# Substitutions in a minibinder against KdsC

The target is 3-deoxy-D-manno-octulosonate 8-phosphate phosphatase, KdsC.

Target sequence: MINYDLNKIKAIIFDIDGVLSAETINLSADGTPLRTVNIKDGYAIQLAMKLGLRIAILSGARVDSLRVRYEGLGVEDIYLGCAVKIATYDEFLAIYGYTDEEVMYMGDDIPDLEIMRRVGCPVCPKDACAEIREVSVYVSDRDGGYGCGRDVIEQVLRAQGKWVMNAKAFGW

Starting minibinder sequence: SKEIIRRLEEEVERLLNRAYNLMIKYGASEDSIGRLFHVYRALLKAKAAGISDEDYEKHLRAVIRFMKVQIELILEANQ

A model of the two together, with the target as the first chain:
């Protein structure tokens, strides 16, 4: 159970590697990284977007397939190749007029730490590094890439009274 | 308050002009300039939509923080 007033949350920002994708990745025959995706995370992301809970992606990764995937789920705010994550976070807040208290951020490692110290609701997967677990108000029982995204989205939507409340839940 | 909002609006205009001038001076990409004005237009759109003074003040402060960061990054990159 996330120890935060989830009715305040207007947006959830996810890192990719170690969060929405497993931190261990396969390589194709030509050495191209083949990142994983989680189907339950995908359902939760598209449902959140349909119900007005904004999902954003913020990653240092520069891979076109990630953009294709998350655009296909309805995500509108996809920030790839981020050298300075906190600057991108400030850009995101400025576009929507959100405060730190209205944002949940899920990260797993040191590059996420600066943002996670600012947001009202920092959360992490079970296998996040120690520094990330220490600043998180909630540690998922799921490892990164294995449903931790679905875990927190479901809790926010349930707290807001939006989980499985109409026909939007039945198609994707 | 209305007085605070006016001061914040003036600060946004000042920072927008400064950020844009620095971007032109140092040859920033069209993408960087586009993102600056996208943020500004989002603020104007929110005002036009009739949000509360409280929400508008929050939005103004978020835009000010963003513009200050952009100016810092431009100056650091061109030391």
């Amino acid at each position: 159970m996330i120890n935060y007033d989830l009715n305040k949350i207007k947006a959830i920002i996810f890192d990719i590697d170690g969060v929405l994708s497993a931190e261990t990745i396969n390589l194709s025959a030509d050495g191209t990284p083949l990142r994983t995706v989680n189907i339950k995370d995908g359902y939760a992301i598209q449902l959140a977007m349909k119900l007005g809970l904004r999902i954003a992606i913020l990653s240092g990764a520069r891979v076109d397939s990630l953009r294709v995937r998350y655009e296909g789920l309805g995500v509108e705010d996809i920030y790839l190749g981020c050298a300075v994550k906190i600057a991108t976070y400030d850009e995101f807040l400025a576009i929507y007029g959100y405060t730190d208290e209205e944002v949940m951020y899920m990260g797993d490692d040191i590059p996420d730490l600066e943002i996670m110290r600012r947001v009202g609701c920092p959360v992490c997967p079970k296998d996040a590094c120690a520094e990330i677990r220490e600043v998180s108000v909630y540690v998922s029982d799921r490892d990164g890439g294995y449903g931790c995204g679905r875990d927190v989205i479901e809790q926010v939507l349930r707290a807001q009274g939006k989980w499985v409340m109409n026909a939007k839940a039945f198609g994707w | 308050s209305k007085e605070i909002i006016r001061r914040l609006e003036e600060e946004v205009e000042r920072l927008l002009n400064r950020a844009y001038n620095l971007m032109i001076k140092y040859g920033a990409s069209e993408d960087s300039i586009g993102r600056l004005f996208h943020v500004y237009r989002a603020l104007l759109k929110a005002k036009a939509a009739g949000i509360s003074d409280e929400d508008y003040e929050k939005h103004l402060r978020a835009v000010i923080r963003f513009m200050k960061v952009q100016i810092e990054l431009i100056l650091e990159a061109n030391q």

All structures and binding changes described here are computed predictions, not measurements.

## Trial 1: F66->K

F66, on the binder's third helix, lies against target residues D90, E91 and A94. Replacing it with lysine is predicted to weaken binding greatly relative to the starting design, which remains the reference, the best design so far.

The variant has no reliable placement on the target. Although a positive charge looks suited to this acidic patch, the broad ring probably supplies packing that a thin, flexible chain cannot.

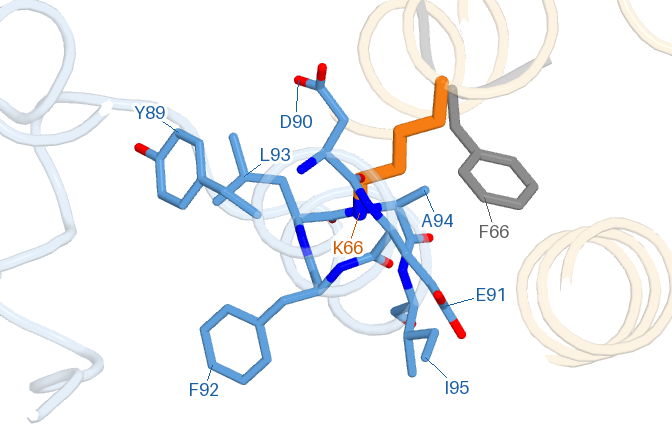
F66->K laid onto the reference pose, with the old side chain gray, the new one orange and target residues, including D90, E91 and A94, blue. Each close-up shows one of several predicted models, with close polar atoms joined by dashes; a bond that most other predictions lack is treated as absent in the text.

## Trial 2: A42->G

A42, on the binder's second helix, rests against target I95, and glycine removes its methyl group. The calculation strongly disfavors the substitution.

G42 only grazes I95. Lost hydrophobic contact is a likely cause, and glycine's flexibility may also destabilize the helix.

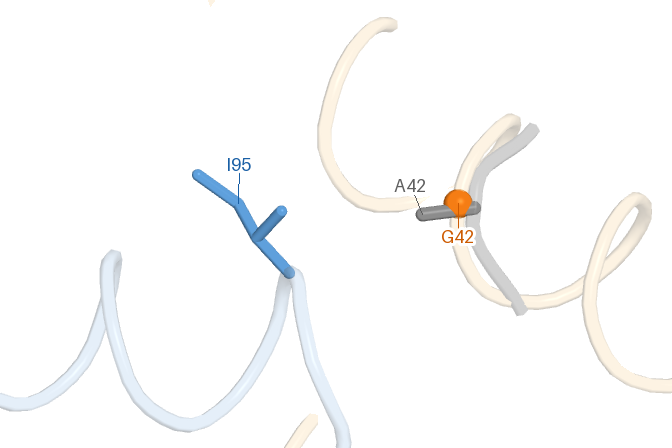
A42->G beside target I95.

## Trial 3: H38->R

Arginine replaces H38, another second-helix residue in contact with target I95. This is expected to enhance affinity, and the variant becomes the reference.

R38 keeps the I95 contact and forms a salt bridge with target E91. Elsewhere, binder V39 reaches I95, while binder A62 eases away from target L93. Arginine plausibly suits this boundary between nonpolar and acidic surface because it combines a hydrocarbon stem with a charged tip.

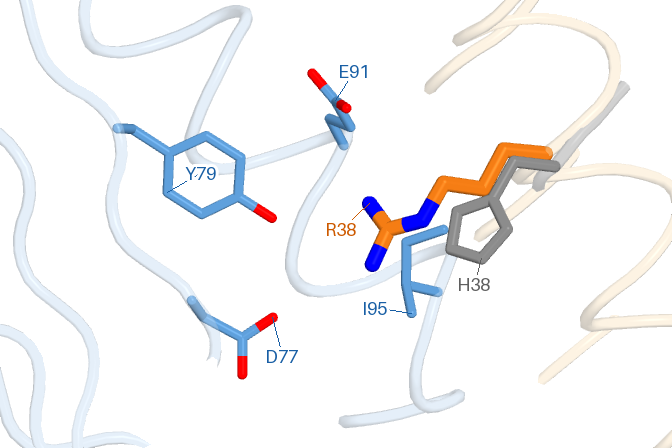
H38->R with target D77, Y79, E91 and I95.

## Trial 4: A62->D

In the reference, third-helix A62 only brushes target L93, A94 and Y98. With aspartate here, the design ranks far worse and is set aside.

No dependable binding mode emerges. A carboxylate would probably have to shed water against this largely nonpolar surface, with no positive partner to repay the cost.

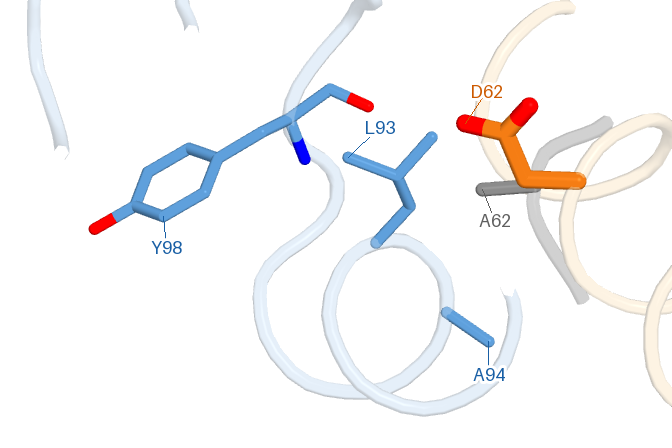
A62->D near target L93, A94 and Y98.

## Trial 5: A42->K

Binder A42, still resting on target I95, changes to lysine. The substitution is predicted to strengthen binding and joins R38 in the reference.

K42 also lies against I95, while the salt bridge between binder R38 and target E91 disappears. The contacts do not clearly explain the gain. Lysine's longer stem may cover I95 more fully, and its charge may complement the generally acidic site.

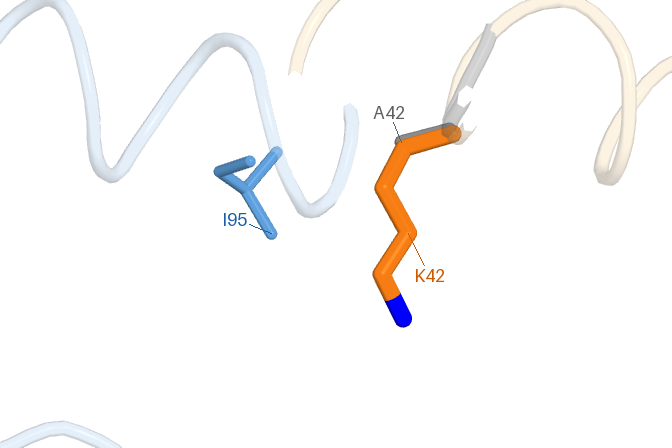
A42->K alongside target I95.

## Trial 6: M23->K

Lysine replaces M23, which sits on the binder's first helix and makes no persistent contact with the target. Predicted binding diminishes sharply, so methionine stays.

K23 does not engage the target either, yet binder R38 and V39 both lose their packing against target I95. The effect appears indirect: methionine may support the arrangement of the helices, which a charged residue could disturb.

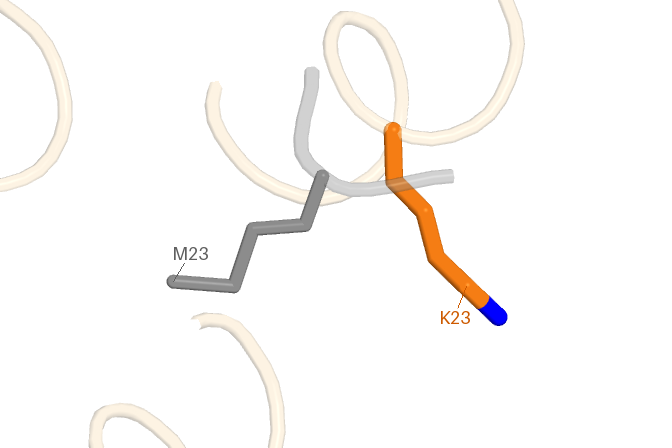
M23->K, with no target residue near enough to be drawn.

## Trial 7: A62->V

Binder A62, which contacts target L93 in the current reference, is enlarged to valine. The variant ranks worse and is not kept.

V62 meets target A94 and G97 instead. Binder R38 regains its salt bridge to target E91, but both it and binder V39 come away from target I95. Binder K58 leaves target T99, pairs with target E102 and approaches the like charge of target K10. The branched side chain seems to shift the interface, at a cost that the added salt bridges do not cover.

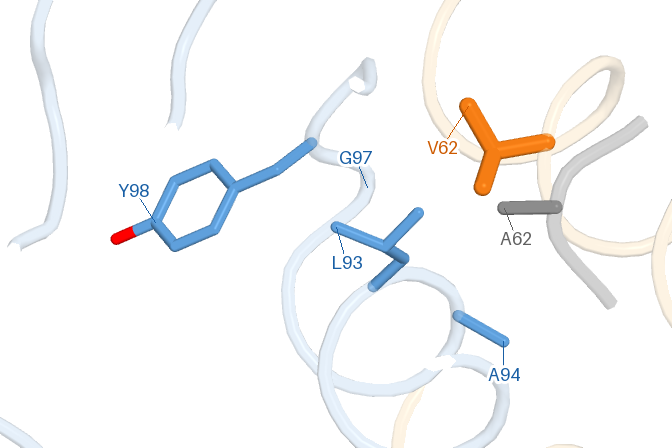
A62->V among target L93, A94, G97 and Y98.

## Trial 8: V69->T/Q70->I

On the third helix, threonine replaces V69, which sits against target A87, and isoleucine replaces Q70, which scarcely reaches that residue. Together they are predicted to boost binding, and both enter the reference.

T69 preserves the A87 contact and adds a hydrogen bond to target D90, whereas I70 has no lasting target contact. Binder K58 gains a salt bridge to target E102, and binder L73 settles against target V84. Threonine's hydroxyl on a valine-like shape offers a plausible explanation, but neither substitution is tested alone, so the credit cannot be assigned.

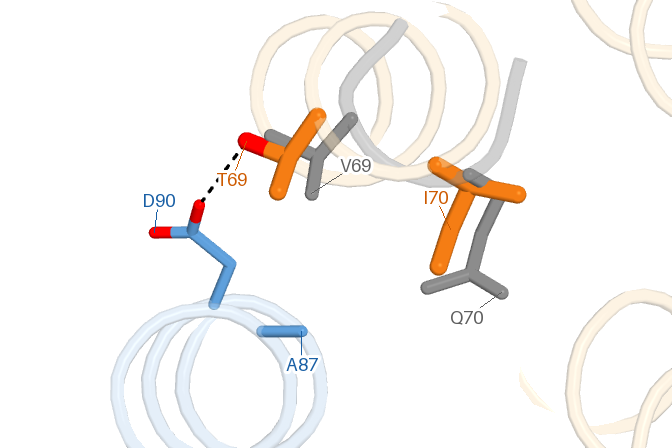
V69->T/Q70->I with target A87 and D90.

## Trial 9: R35->M/V39->R

On the second helix, R35 lies along target E91 and forms a salt bridge with it, while V39 covers target A94 and I95. Changing them to methionine and arginine, respectively, is expected to reduce affinity greatly. The reference stands.

The calculation cannot place this variant with confidence. Methionine cannot keep the salt bridge, and arginine brings bulk and charge to a nonpolar patch, so either or both could be responsible.

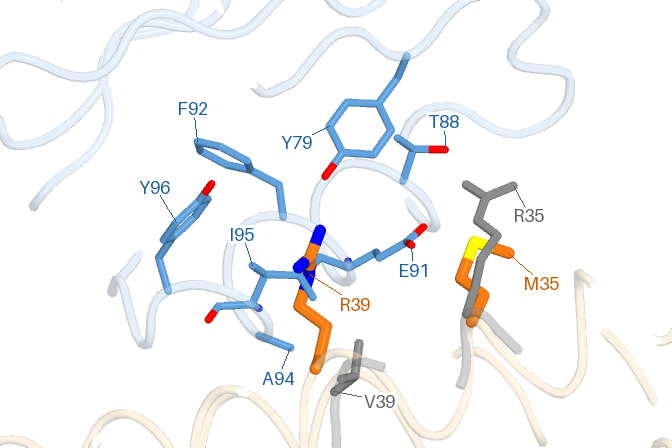
R35->M/V39->R laid onto the reference pose, near target residues including E91, A94 and I95.

## Trial 10: K58->Q

Glutamine replaces third-helix K58, which touches target T99 and pairs with target E102. Predicted binding is essentially unchanged, and the reference keeps lysine.

Q58 retains the T99 contact and hydrogen-bonds to E102 and to the backbone of target G97. These neutral interactions apparently make up for the salt bridge, suggesting that a charge is optional here.

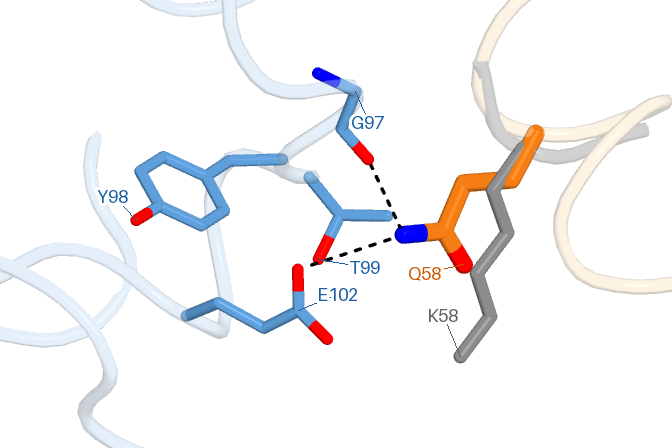
K58->Q with target G97, Y98, T99 and E102.

## Trial 11: H59->F/F66->R

Third-helix H59 hydrogen-bonds to the backbone of target A94 and touches target G97, while binder F66 spans target D90, E91 and A94. Phenylalanine at 59 together with arginine at 66 is heavily disfavored by the calculation, and neither is retained.

The bound arrangement becomes uncertain. Phenylalanine cannot make histidine's hydrogen bond, and arginine may share the shortcoming of lysine at 66, though their separate effects are unknown.

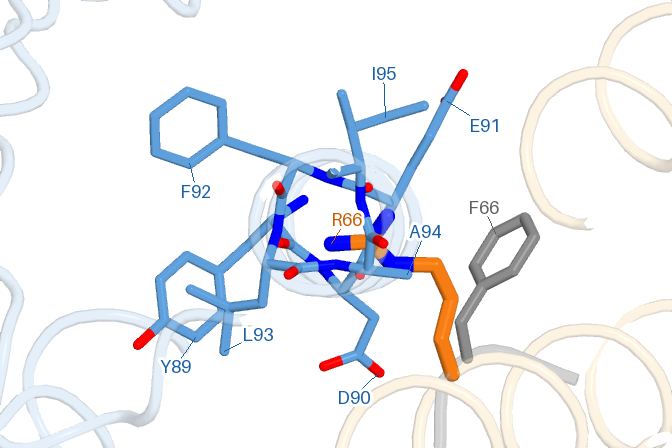
F66->R laid onto the reference pose, with target residues including D90, E91 and A94.

## Trial 12: V63->Y

V63, on the third helix, abuts target A94. A tyrosine in its place is predicted to weaken binding substantially, leaving the reference as it is.

Y63 still contacts A94. Binder V39 gains contact with target E91, binder A62 meets A94, and binder H59 hydrogen-bonds to the backbone of target Y96, but binder R38 loses target I95. These changes do not readily explain so large a penalty. The bulky ring may force a less comfortable fit around A94.

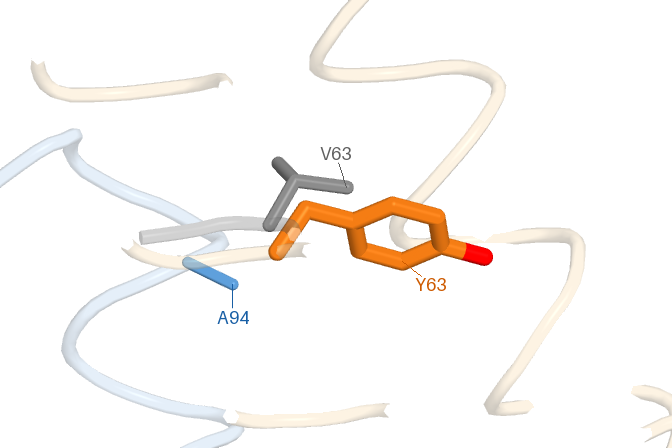
V63->Y next to target A94.

## Trial 13: H59->V/A62->I

Valine replaces binder H59, the partner of target G97 and the A94 backbone, and isoleucine replaces binder A62, which leans on target L93. The pair ranks far worse than the reference and is dropped.

No convincing complex is predicted. Valine cannot supply the side-chain hydrogen bond, and isoleucine probably crowds a position where even valine is disfavored. Both are also beta-branched, which may strain the helix.

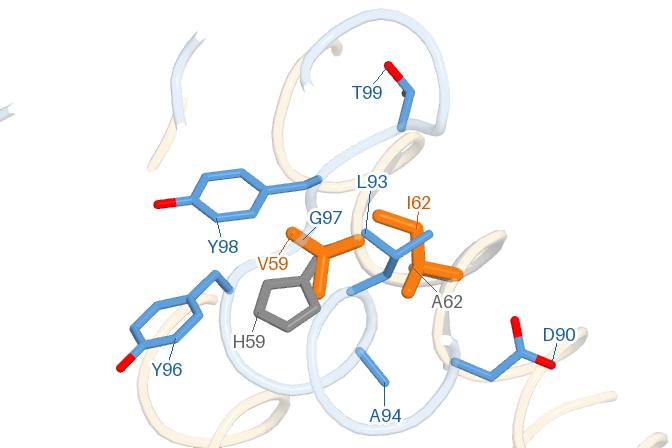
H59->V/A62->I laid onto the reference pose, among target residues including L93, A94 and G97.

## Trial 14: V63->A/F66->I

Binder V63 and F66 both touch target A94, with F66 also covering target D90 and E91. Shrinking them to alanine and isoleucine is predicted to diminish binding severely, so both original residues remain.

The variant finds no well-defined position on the target. Since both replacements are nonpolar, the result suggests that size and shape matter around A94 as well as hydrophobicity.

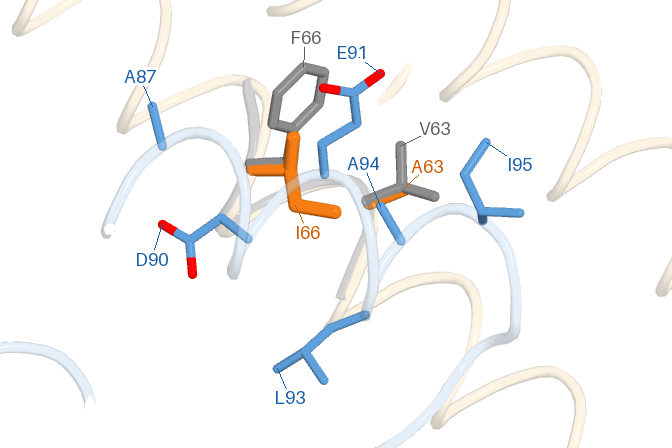
V63->A/F66->I laid onto the reference pose, with target residues including D90, E91 and A94.

## Trial 15: V39->W/F66->N

Tryptophan replaces binder V39, over target A94 and I95, and asparagine replaces binder F66, over target D90, E91 and A94. A large reduction in affinity is expected, and the reference is unchanged.

The modelled placement is too uncertain to assign contacts. Tryptophan may be too large for valine's space, while small, polar asparagine is unlikely to reproduce the phenyl ring's packing.

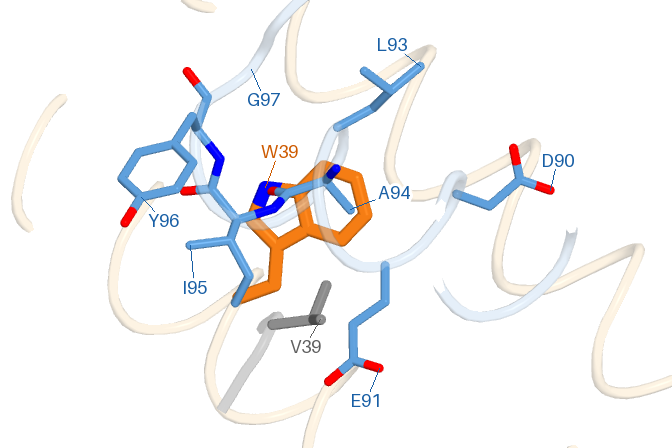
V39->W laid onto the reference pose, near target residues including E91, A94 and I95.

## Trial 16: A49->E

Glutamate replaces A49, a second-helix residue with no sustained target contact. The variant ranks about the same as the reference, which retains alanine.

E49 likewise stays clear of the target. The new charge is probably accommodated in solvent without disturbing the fold.

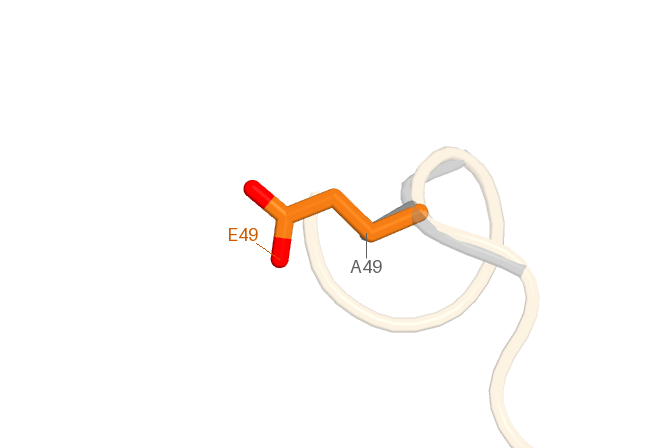
A49->E, with no target residue within drawing range.

## The resulting design: H38->R/A42->K/V69->T/Q70->I

The best design overall is the reference established in trial 8. It ranks far better than the starting design, and its interface is predicted with confidence.

Final sequence: SKEIIRRLEEEVERLLNRAYNLMIKYGASEDSIGRLFRVYRKLLKAKAAGISDEDYEKHLRAVIRFMKTIIELILEANQ

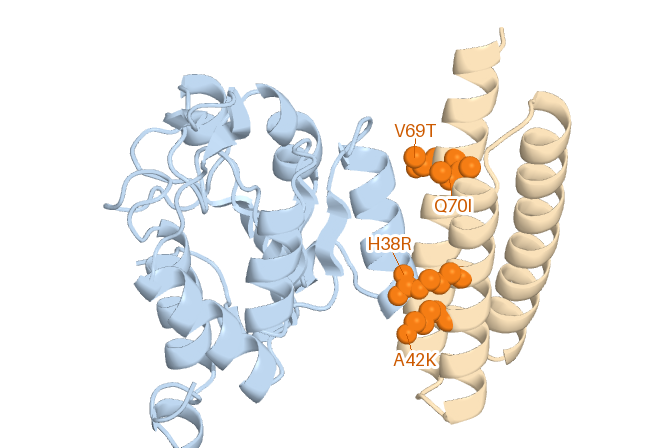
The whole final complex, with the target pale blue, the binder pale orange and the side chains of H38->R/A42->K/V69->T/Q70->I as orange spheres.

## What the predictions favor against KdsC

The predictions favor a close fit of the binder's second and third helices around target A94 and I95. At the center, the preferred binder residues are alanine at 62, compact valines at 39 and 63, phenylalanine at 66, and histidine at 59, which hydrogen-bonds to the target backbone. Every variant lacking F66 ranks far worse, although only lysine is tested alone. The evidence for V39 and H59 comes from paired substitutions, as does that for R35, the salt-bridge partner of target E91.

Around this center, the calculation favors side chains that combine packing with polarity. Long, positive residues at binder positions 38 and 42 lie against target I95, and threonine at 69, introduced together with I70, hydrogen-bonds to target D90. Binder position 58 accepts lysine or glutamine.

The predictions argue against added bulk or negative charge at binder position 62, a large ring at 63, glycine at 42, and lysine at 23, even though that position lies outside the interface. Extra salt bridges or hydrogen bonds bring no predicted net benefit in the variants that also disturb the packing around target A94 and I95.